The target is a DUF3253 domain-containing protein from leotiomyceta.

Target sequence: MPLTDPQRPIVLAHTQRLLSTRDYPKTICPSEVARAFSAAELQMLNARSWRDAMEHVREVLWELREEGKVEILQRGEVLGDDVGLGDVRGPIRVRGKKED

Starting minibinder sequence: SKEEIERAKKIAEKFYDKFEKAKSLEEVKKVYKELLKAMGKPDKAEKAFEALKKGYPTKDEAVDAILQYMNNVEDFLEFLAKFN

Co-folded model of the target and the binder:
């Protein structure tokens, strides 16, 4: 379910803010991003709760990975490039790329 | 099955608040045992929690991992199927 032009910046801003609070190699989880949305932001996302918004967060995370901006992890290991959003099973965490 | 997935979704919705309010890893384990009992899988709770804790050892990490499983019960049921 693709994000609209007004929706995408909401999800992206919270994702980028939370990533900036964690020095590499520390991670965040998608629920931290989703739980940060205000009531007004949830309404803009057509989400009844942060749980409904998780799909939007995961979509942004895979877009950021494709752009080379984040790594997605499971159980402490970076997911292979061949694992897409539709392929992943179980909890994930995400972190920014190591600074150059 | 589709019926098992739908039942698990309904059960999981009853436990989000309890996990979000948990204050310690011990409390998370207690709520996790209640959840698995409600899902008809009480004998899997100990091994499944220990496996989850290996990857997510703090209270906050464990809660977040459990919430992600609850938000995708098909994945959760597949995970639980690994334990006897």
């Amino acid at each position: 379910m693709p994000l609209t032009d007004p929706q995408r910046p909401i999800v992206l801003a919270h994702t980028q803010r939370l990533l900036s609070t964690r020095d590499y190699p520390k991670t965040i989880c998608p629920s931290e991003v989703a739980r940060a949305f205000s009531a007004a932001e949830l309404q803009m996302l057509n989400a009844r709760s942060w749980r409904d918004a998780m799909e939007h967060v995961r979509e942004v995370l895979w877009e950021l990975r494709e752009e080379g901006k984040v790594e997605i992890l499971q159980r402490g290991e970076v997911l292979g490039d061949d694992v897409g959003l539709g392929d992943v099973r179980g909890p994930i965490r995400v972190r920014g790329k190591k600074e150059d | 099955s589709k019926e098992e997935i739908e039942r698990a979704k309904k059960i999981a919705e009853k436990f989000y608040d309890k996990f979000e309010k948990a204050k310690s890893l011990e409390e998370v384990k207690k709520v996790y045992k209640e959840l698995l009992k409600a899902m008809g899988k009480p004998d899997k709770a100990e091994k499944a929690f220990e496996a989850l804790k290996k990857g997510y050892p703090t209270k906050d990490e464990a809660v977040d991992a459990i919430l992600q499983y609850m938000n995708n019960v098909e994945d959760f049921l597949e995970f639980l199927a690994k334990f006897n």

All structures and binding effects described here are computed predictions, not experimental measurements.

## Variant 1

The predicted effect of Glu20Asp/Ala65Pro on binding, judged against the starting design as reference, is a large reduction. In the reference, binder Glu20 (helix 1) forms a salt bridge with target Arg35, and binder Ala65 (helix 4) rests on target Pro91. The variant cannot be placed reliably on the target. Aspartate has less reach and proline may distort the helix, but their effects are not separated.

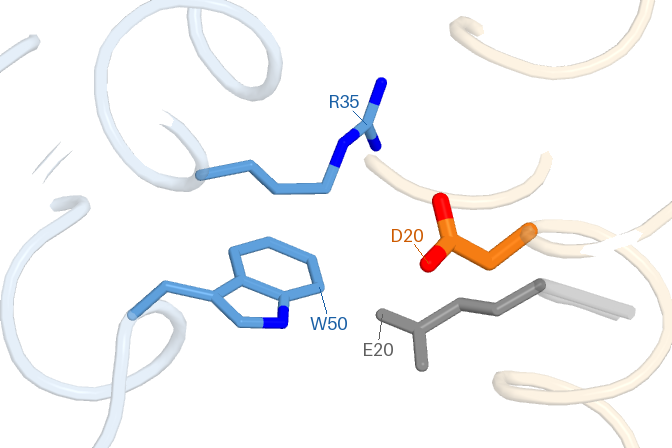
Glu20Asp near target Arg35 and Trp50, with the old side chain gray, the new one orange and target residues blue. Dashes in these pictures mark polar contacts in a single prediction; the text counts only contacts that most of the models share.

## Variant 2

The Glu61Gln/Glu78Gln variant is predicted to bind about as well as the reference. Before and after mutation, binder residue 61 (helix 4) only grazes target Arg93, and residue 78 (helix 5) only grazes target Arg89. These charges apparently contribute little at this stage, and the reference is unchanged.

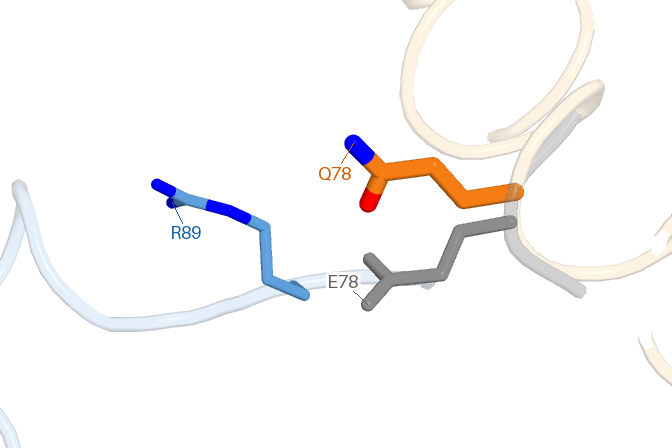
Glu78Gln with target Arg89.

## Variant 3

Once Asp64Trp/Ala65Ile is introduced, the modelled interaction weakens sharply. In the reference, binder Asp64 (helix 4) lies against target Cys29 and pairs with target Arg35, despite the like charge of target Glu32 nearby. No dependable binding mode emerges for the variant. The larger side chains probably crowd the approach to target Cys29 and Pro91, and the acidic partner of Arg35 at position 64 is removed.

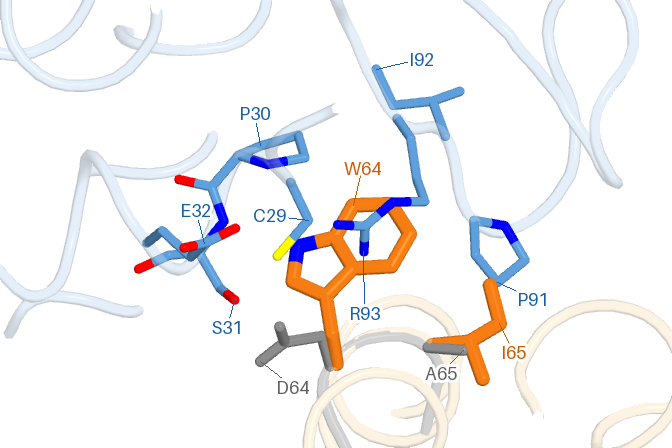
Asp64Trp/Ala65Ile, superimposed on the reference pose, with target Cys29, Glu32, Pro91 and Arg93.

## Variant 4

The effect of Tyr16Phe/Asp75Trp on predicted binding is a large improvement. Binder Phe16 (helix 1) packs against target Trp50 and Arg51, as the tyrosine did. In helix 5, Asp75 had a salt bridge to target Arg89 and a hydrogen bond to the target Gly90 backbone. Trp75 instead lies against target Arg58, Arg89 and Gly90. An indole suits arginine side chains and exposed backbone, which may explain the gain, although neither mutation is tested alone. This variant becomes the reference.

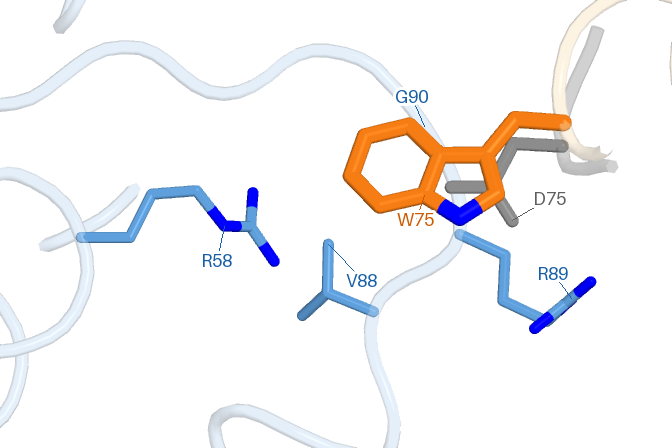
Asp75Trp with target Arg58, Val88, Arg89 and Gly90.

## Variant 5

The Glu13Arg/Tyr56Leu/Trp75His variant is predicted to be a much weaker binder than the reference. Reversing the charge of binder Glu13 (helix 1) removes its salt bridge to target Arg51. Loop residue Tyr56 had packed against target Arg75, Pro91 and Arg93 and hydrogen-bonded to the Arg75 and Pro91 backbones, whereas leucine makes no lasting contact. The smaller His75 hydrogen-bonds to target Arg89 but no longer covers Arg58 or Gly90. Any of these losses could contribute.

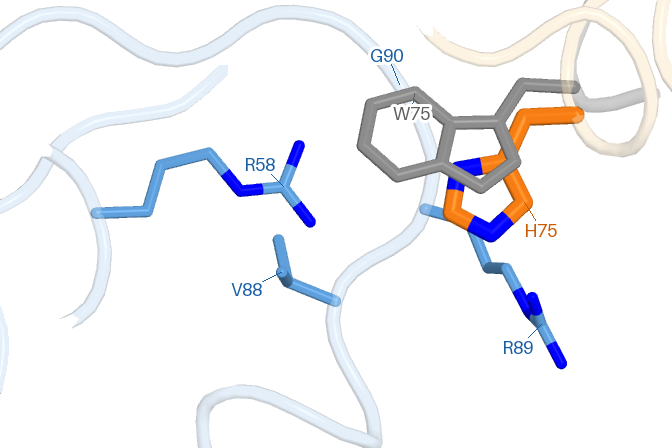
Trp75His with target Arg58, Val88, Arg89 and Gly90.

## Variant 6

With Gln68Glu/Trp75Asp in place, the computed interaction weakens greatly. In the reference, binder Gln68 (helix 4) sits against target Pro30 and Pro91 and hydrogen-bonds to the target Ile92 backbone. The variant's position on the target is uncertain. It gives up the indole at position 75 and puts a charge among nonpolar groups at position 68, both plausibly costly.

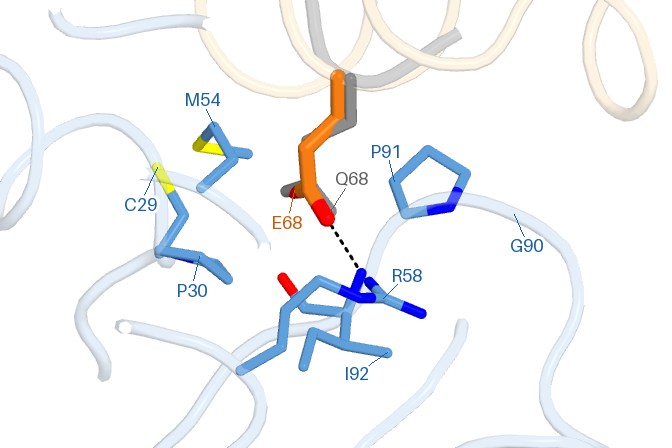
Gln68Glu with target Pro30, Arg58, Pro91 and Ile92.

## Variant 7

The predicted effect of Tyr69Thr/Glu78Asp is a large reduction in binding. Binder Tyr69 (helix 4) covers target Gly90 and Pro91, whereas threonine scarcely reaches Pro91. Glu78 forms a salt bridge with target Arg89 in the current reference, and aspartate keeps it but loses the accompanying packing. Binder Tyr56 also loses its backbone hydrogen bonds, suggesting a looser fit around the target's Pro91 loop.

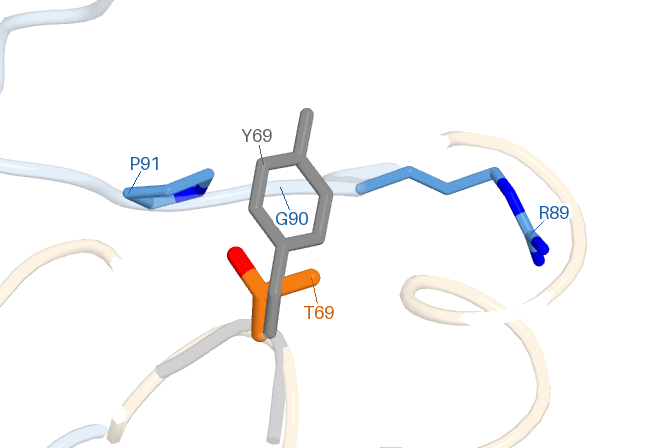
Tyr69Thr with target Arg89, Gly90 and Pro91.

## Variant 8

The Leu67Tyr/Asn71Gln variant is expected to bind far more weakly than the reference. In binder helix 4, Leu67 only brushes target Arg35, while Tyr67 packs against target Trp50. Gln71 contacts target Arg51 and Met54 but lacks the hydrogen bond from Asn71 to the Arg51 backbone. Binder Glu13 loses its salt bridge to Arg51, and Tyr69 leaves target Gly90. The added bulk may displace contacts worth more than the new ones.

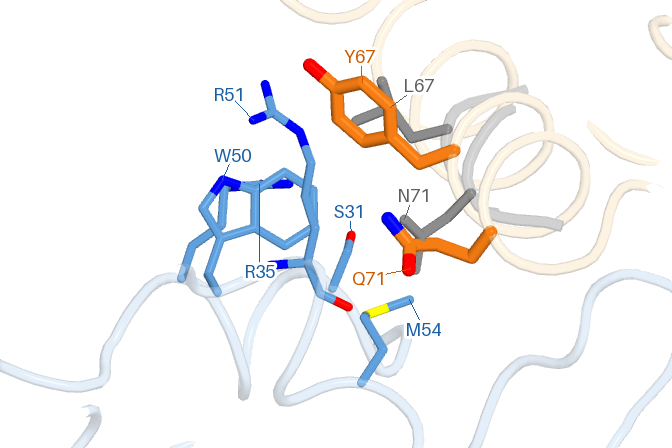
Leu67Tyr/Asn71Gln with target Arg35, Trp50, Arg51 and Met54.

## Variant 9

Once Leu36Ala/Met70Leu is introduced, the predicted interaction strengthens. Neither binder position, in helices 2 and 4 respectively, contacts the target persistently before or after mutation. Elsewhere, binder Gln68 gains packing with target Cys29 and Asn71 with target Met54, while Tyr69 loses target Gly90. Repacking within the binder may reseat helix 4, but the contacts do not establish a cause. This variant becomes the reference.

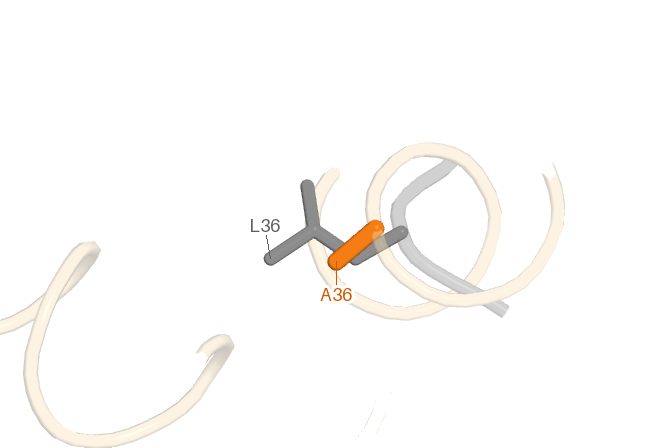
Leu36Ala, with no target residue close enough to be drawn.

## Variant 10

The effect of Asp64Ser/Glu78Pro on computed binding is a large reduction. Binder Ser64 keeps the contact with target Cys29 and removes the like charge beside target Glu32, but forfeits the salt bridges that Asp64 makes here with target Arg35 and Arg93. Pro78 loses the bridge to target Arg89 and may disturb helix 5. Any relief of repulsion appears insufficient to offset these changes.

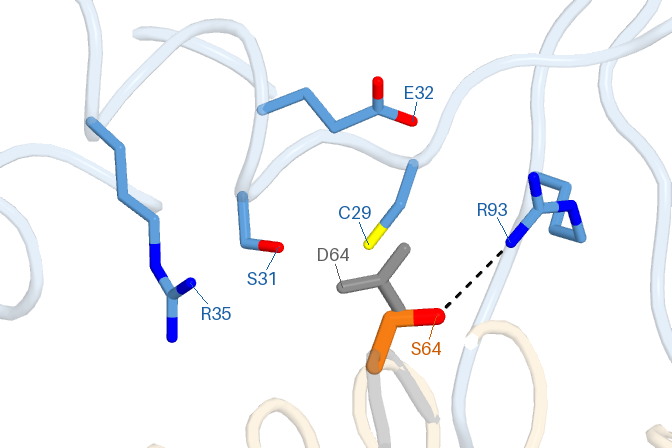
Asp64Ser with target Cys29, Glu32, Arg35 and Arg93.

## Variant 11

The Ile11Val/Asp43Gly/Asp60Lys variant is predicted to be a stronger binder than the reference. Binder positions 11 (helix 1) and 43 (helix 3) make no sustained target contact with either residue. In helix 4, Asp60 also had none, but the longer, positive Lys60 forms a salt bridge with target Glu32. This pairing is the most evident explanation, though it is not isolated. All three mutations pass into the new reference.

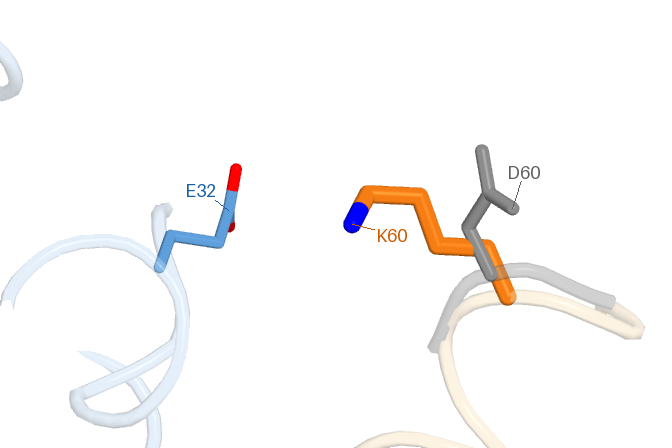
Asp60Lys with target Glu32.

## Variant 12

Once Gln68Val/Tyr69Ile is introduced, the modelled interaction weakens markedly. In the reference, both binder residues pack against target Pro91, and Gln68 also contacts target Cys29 and hydrogen-bonds to the Ile92 backbone. The variant yields no trustworthy placement. Valine has no polar side-chain group, isoleucine lacks a flat ring, and both branch close to the backbone, which may strain helix 4.

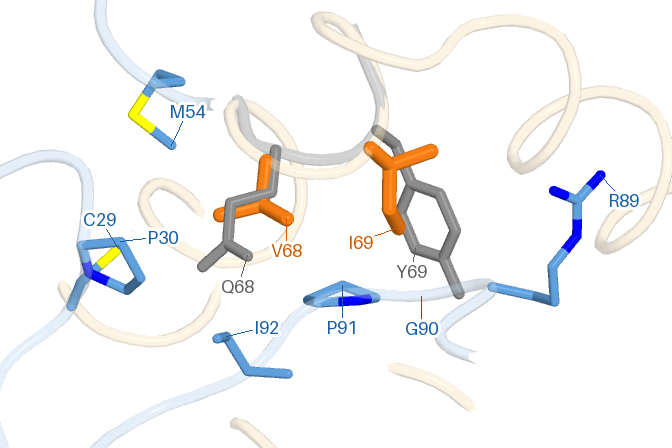
Gln68Val/Tyr69Ile, superimposed on the reference pose, with target Cys29, Gly90, Pro91 and Ile92.

## Variant 13

The predicted effect of Tyr32Phe/Gln68Glu on binding is a large reduction. Binder position 32 (helix 2) stays out of steady contact with the target. Glu68 retains target Pro91 and the Ile92 backbone hydrogen bond, and exchanges target Cys29 for Pro30 and Met54. Binder Trp75 loses its packing with target Val88. These shifts alone explain little. An unfavorable buried charge would fit both this result and variant 6, but each includes another mutation.

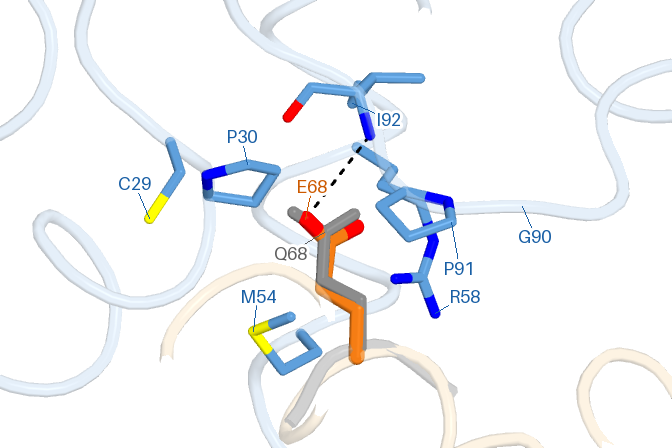
Gln68Glu with target Cys29, Pro30, Met54, Pro91 and Ile92.

## Variant 14

The Gly55Asn/Tyr56Arg variant is expected to bind more weakly than the reference. At the end of binder helix 3, Asn55 packs against target Arg75, which glycine hardly touched. Arg56, however, only skims target Pro91 and loses the tyrosine's backbone hydrogen bonds and its packing with target Arg75 and Arg93. New contacts, including a salt bridge from binder Asp64 to target Arg35, evidently do not compensate. As in variant 5, the site seems to prefer tyrosine.

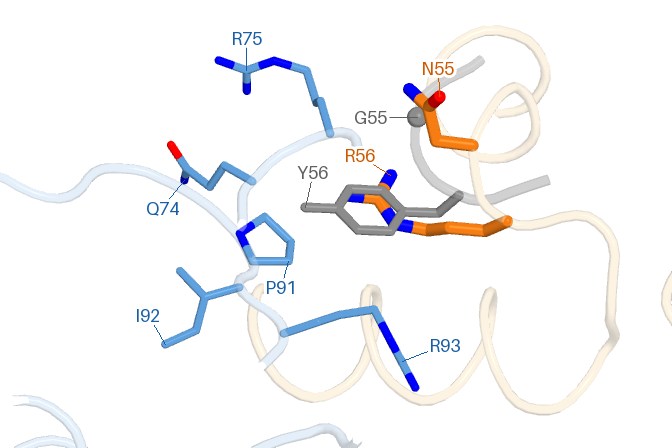
Gly55Asn/Tyr56Arg with target Arg75, Pro91 and Arg93.

## Variant 15

With Asp64His/Ala65Gly introduced, the predicted interaction weakens greatly. Binder His64 packs against target Cys29, Ser31 and Glu32 and hydrogen-bonds to Ser31. It loses the salt bridge to target Arg93, which binder Glu61 takes over. Gly65 retains little of alanine's contact with target Pro91, and binder Tyr56 detaches from target Arg75. Glycine may also destabilize helix 4, so the loss cannot be assigned to one position.

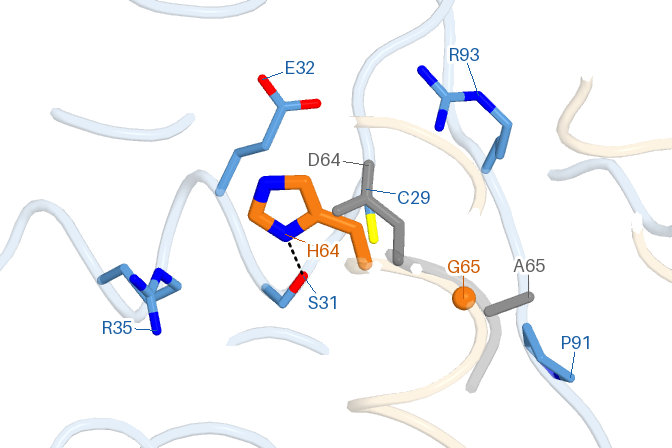
Asp64His/Ala65Gly with target Cys29, Ser31, Glu32, Pro91 and Arg93.

## Variant 16

The effect of Phe16His/Asn72Tyr on modelled binding is a large reduction. Binder His16 still contacts target Trp50 and Arg51, but with a smaller, more polar ring. Loop residue Asn72 was marginal to target Arg58, whereas Tyr72 packs against it and hydrogen-bonds to target Glu55 and Arg58. Meanwhile, binder Glu13 loses its bridge to target Arg51, Tyr56 leaves target Arg93, and Trp75 leaves target Val88. The new contacts may come at the expense of the overall fit.

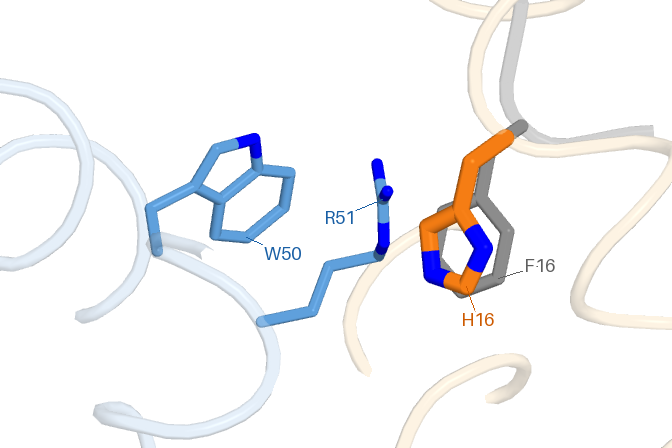
Phe16His with target Trp50 and Arg51.

## Final design and target preferences

Variant 11 is the best design overall. It carries Ile11Val/Tyr16Phe/Leu36Ala/Asp43Gly/Asp60Lys/Met70Leu/Asp75Trp, has a confidently modelled interface, and is predicted to bind far better than the starting design.

Final sequence: SKEEIERAKKVAEKFFDKFEKAKSLEEVKKVYKELAKAMGKPGKAEKAFEALKKGYPTKKEAVDAILQYLNNVEWFLEFLAKFN

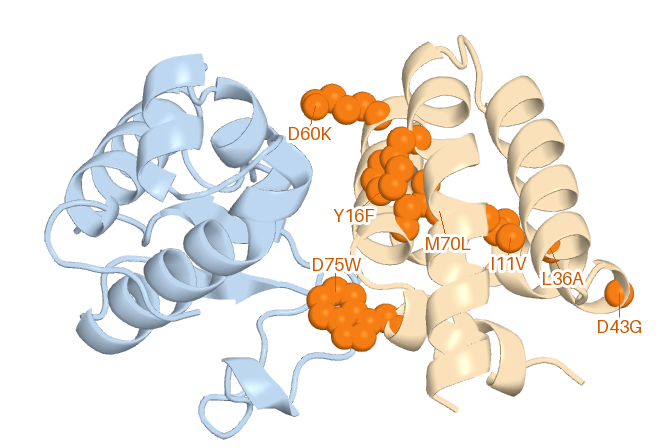
The final complex, with the target pale blue, the binder pale orange and side chains that differ from the start as orange spheres.

Because mutations were made in groups, preferences at single positions are inferences. The predictions favor a close fit around target Pro91, with binder Tyr56 and Tyr69 as aromatic partners, a small Ala65, and a neutral Gln68 that bonds to the target Ile92 backbone. They also favor a large aromatic, Trp75, over target Val88, Arg89 and Gly90. At target Trp50 and Arg51, the preferred binder residues are the nonpolar Phe16 and Leu67 and a short, hydrogen-bonding Asn71.

Around this packing, the predictions favor complementary charges: binder Glu13, Glu20, Asp64 and Glu78 opposite target Arg51, Arg35, Arg93 and Arg89, respectively, and binder Lys60 opposite target Glu32. They argue against proline in the contacting helices, glycine or added bulk at position 65, replacement of Asp64 or Gln68, and loss of the aromatics at positions 56, 69 and 75. Larger side chains at positions 67, 71 and 72 are also disfavored in the combinations tried, where their new contacts coincide with the loss of established ones.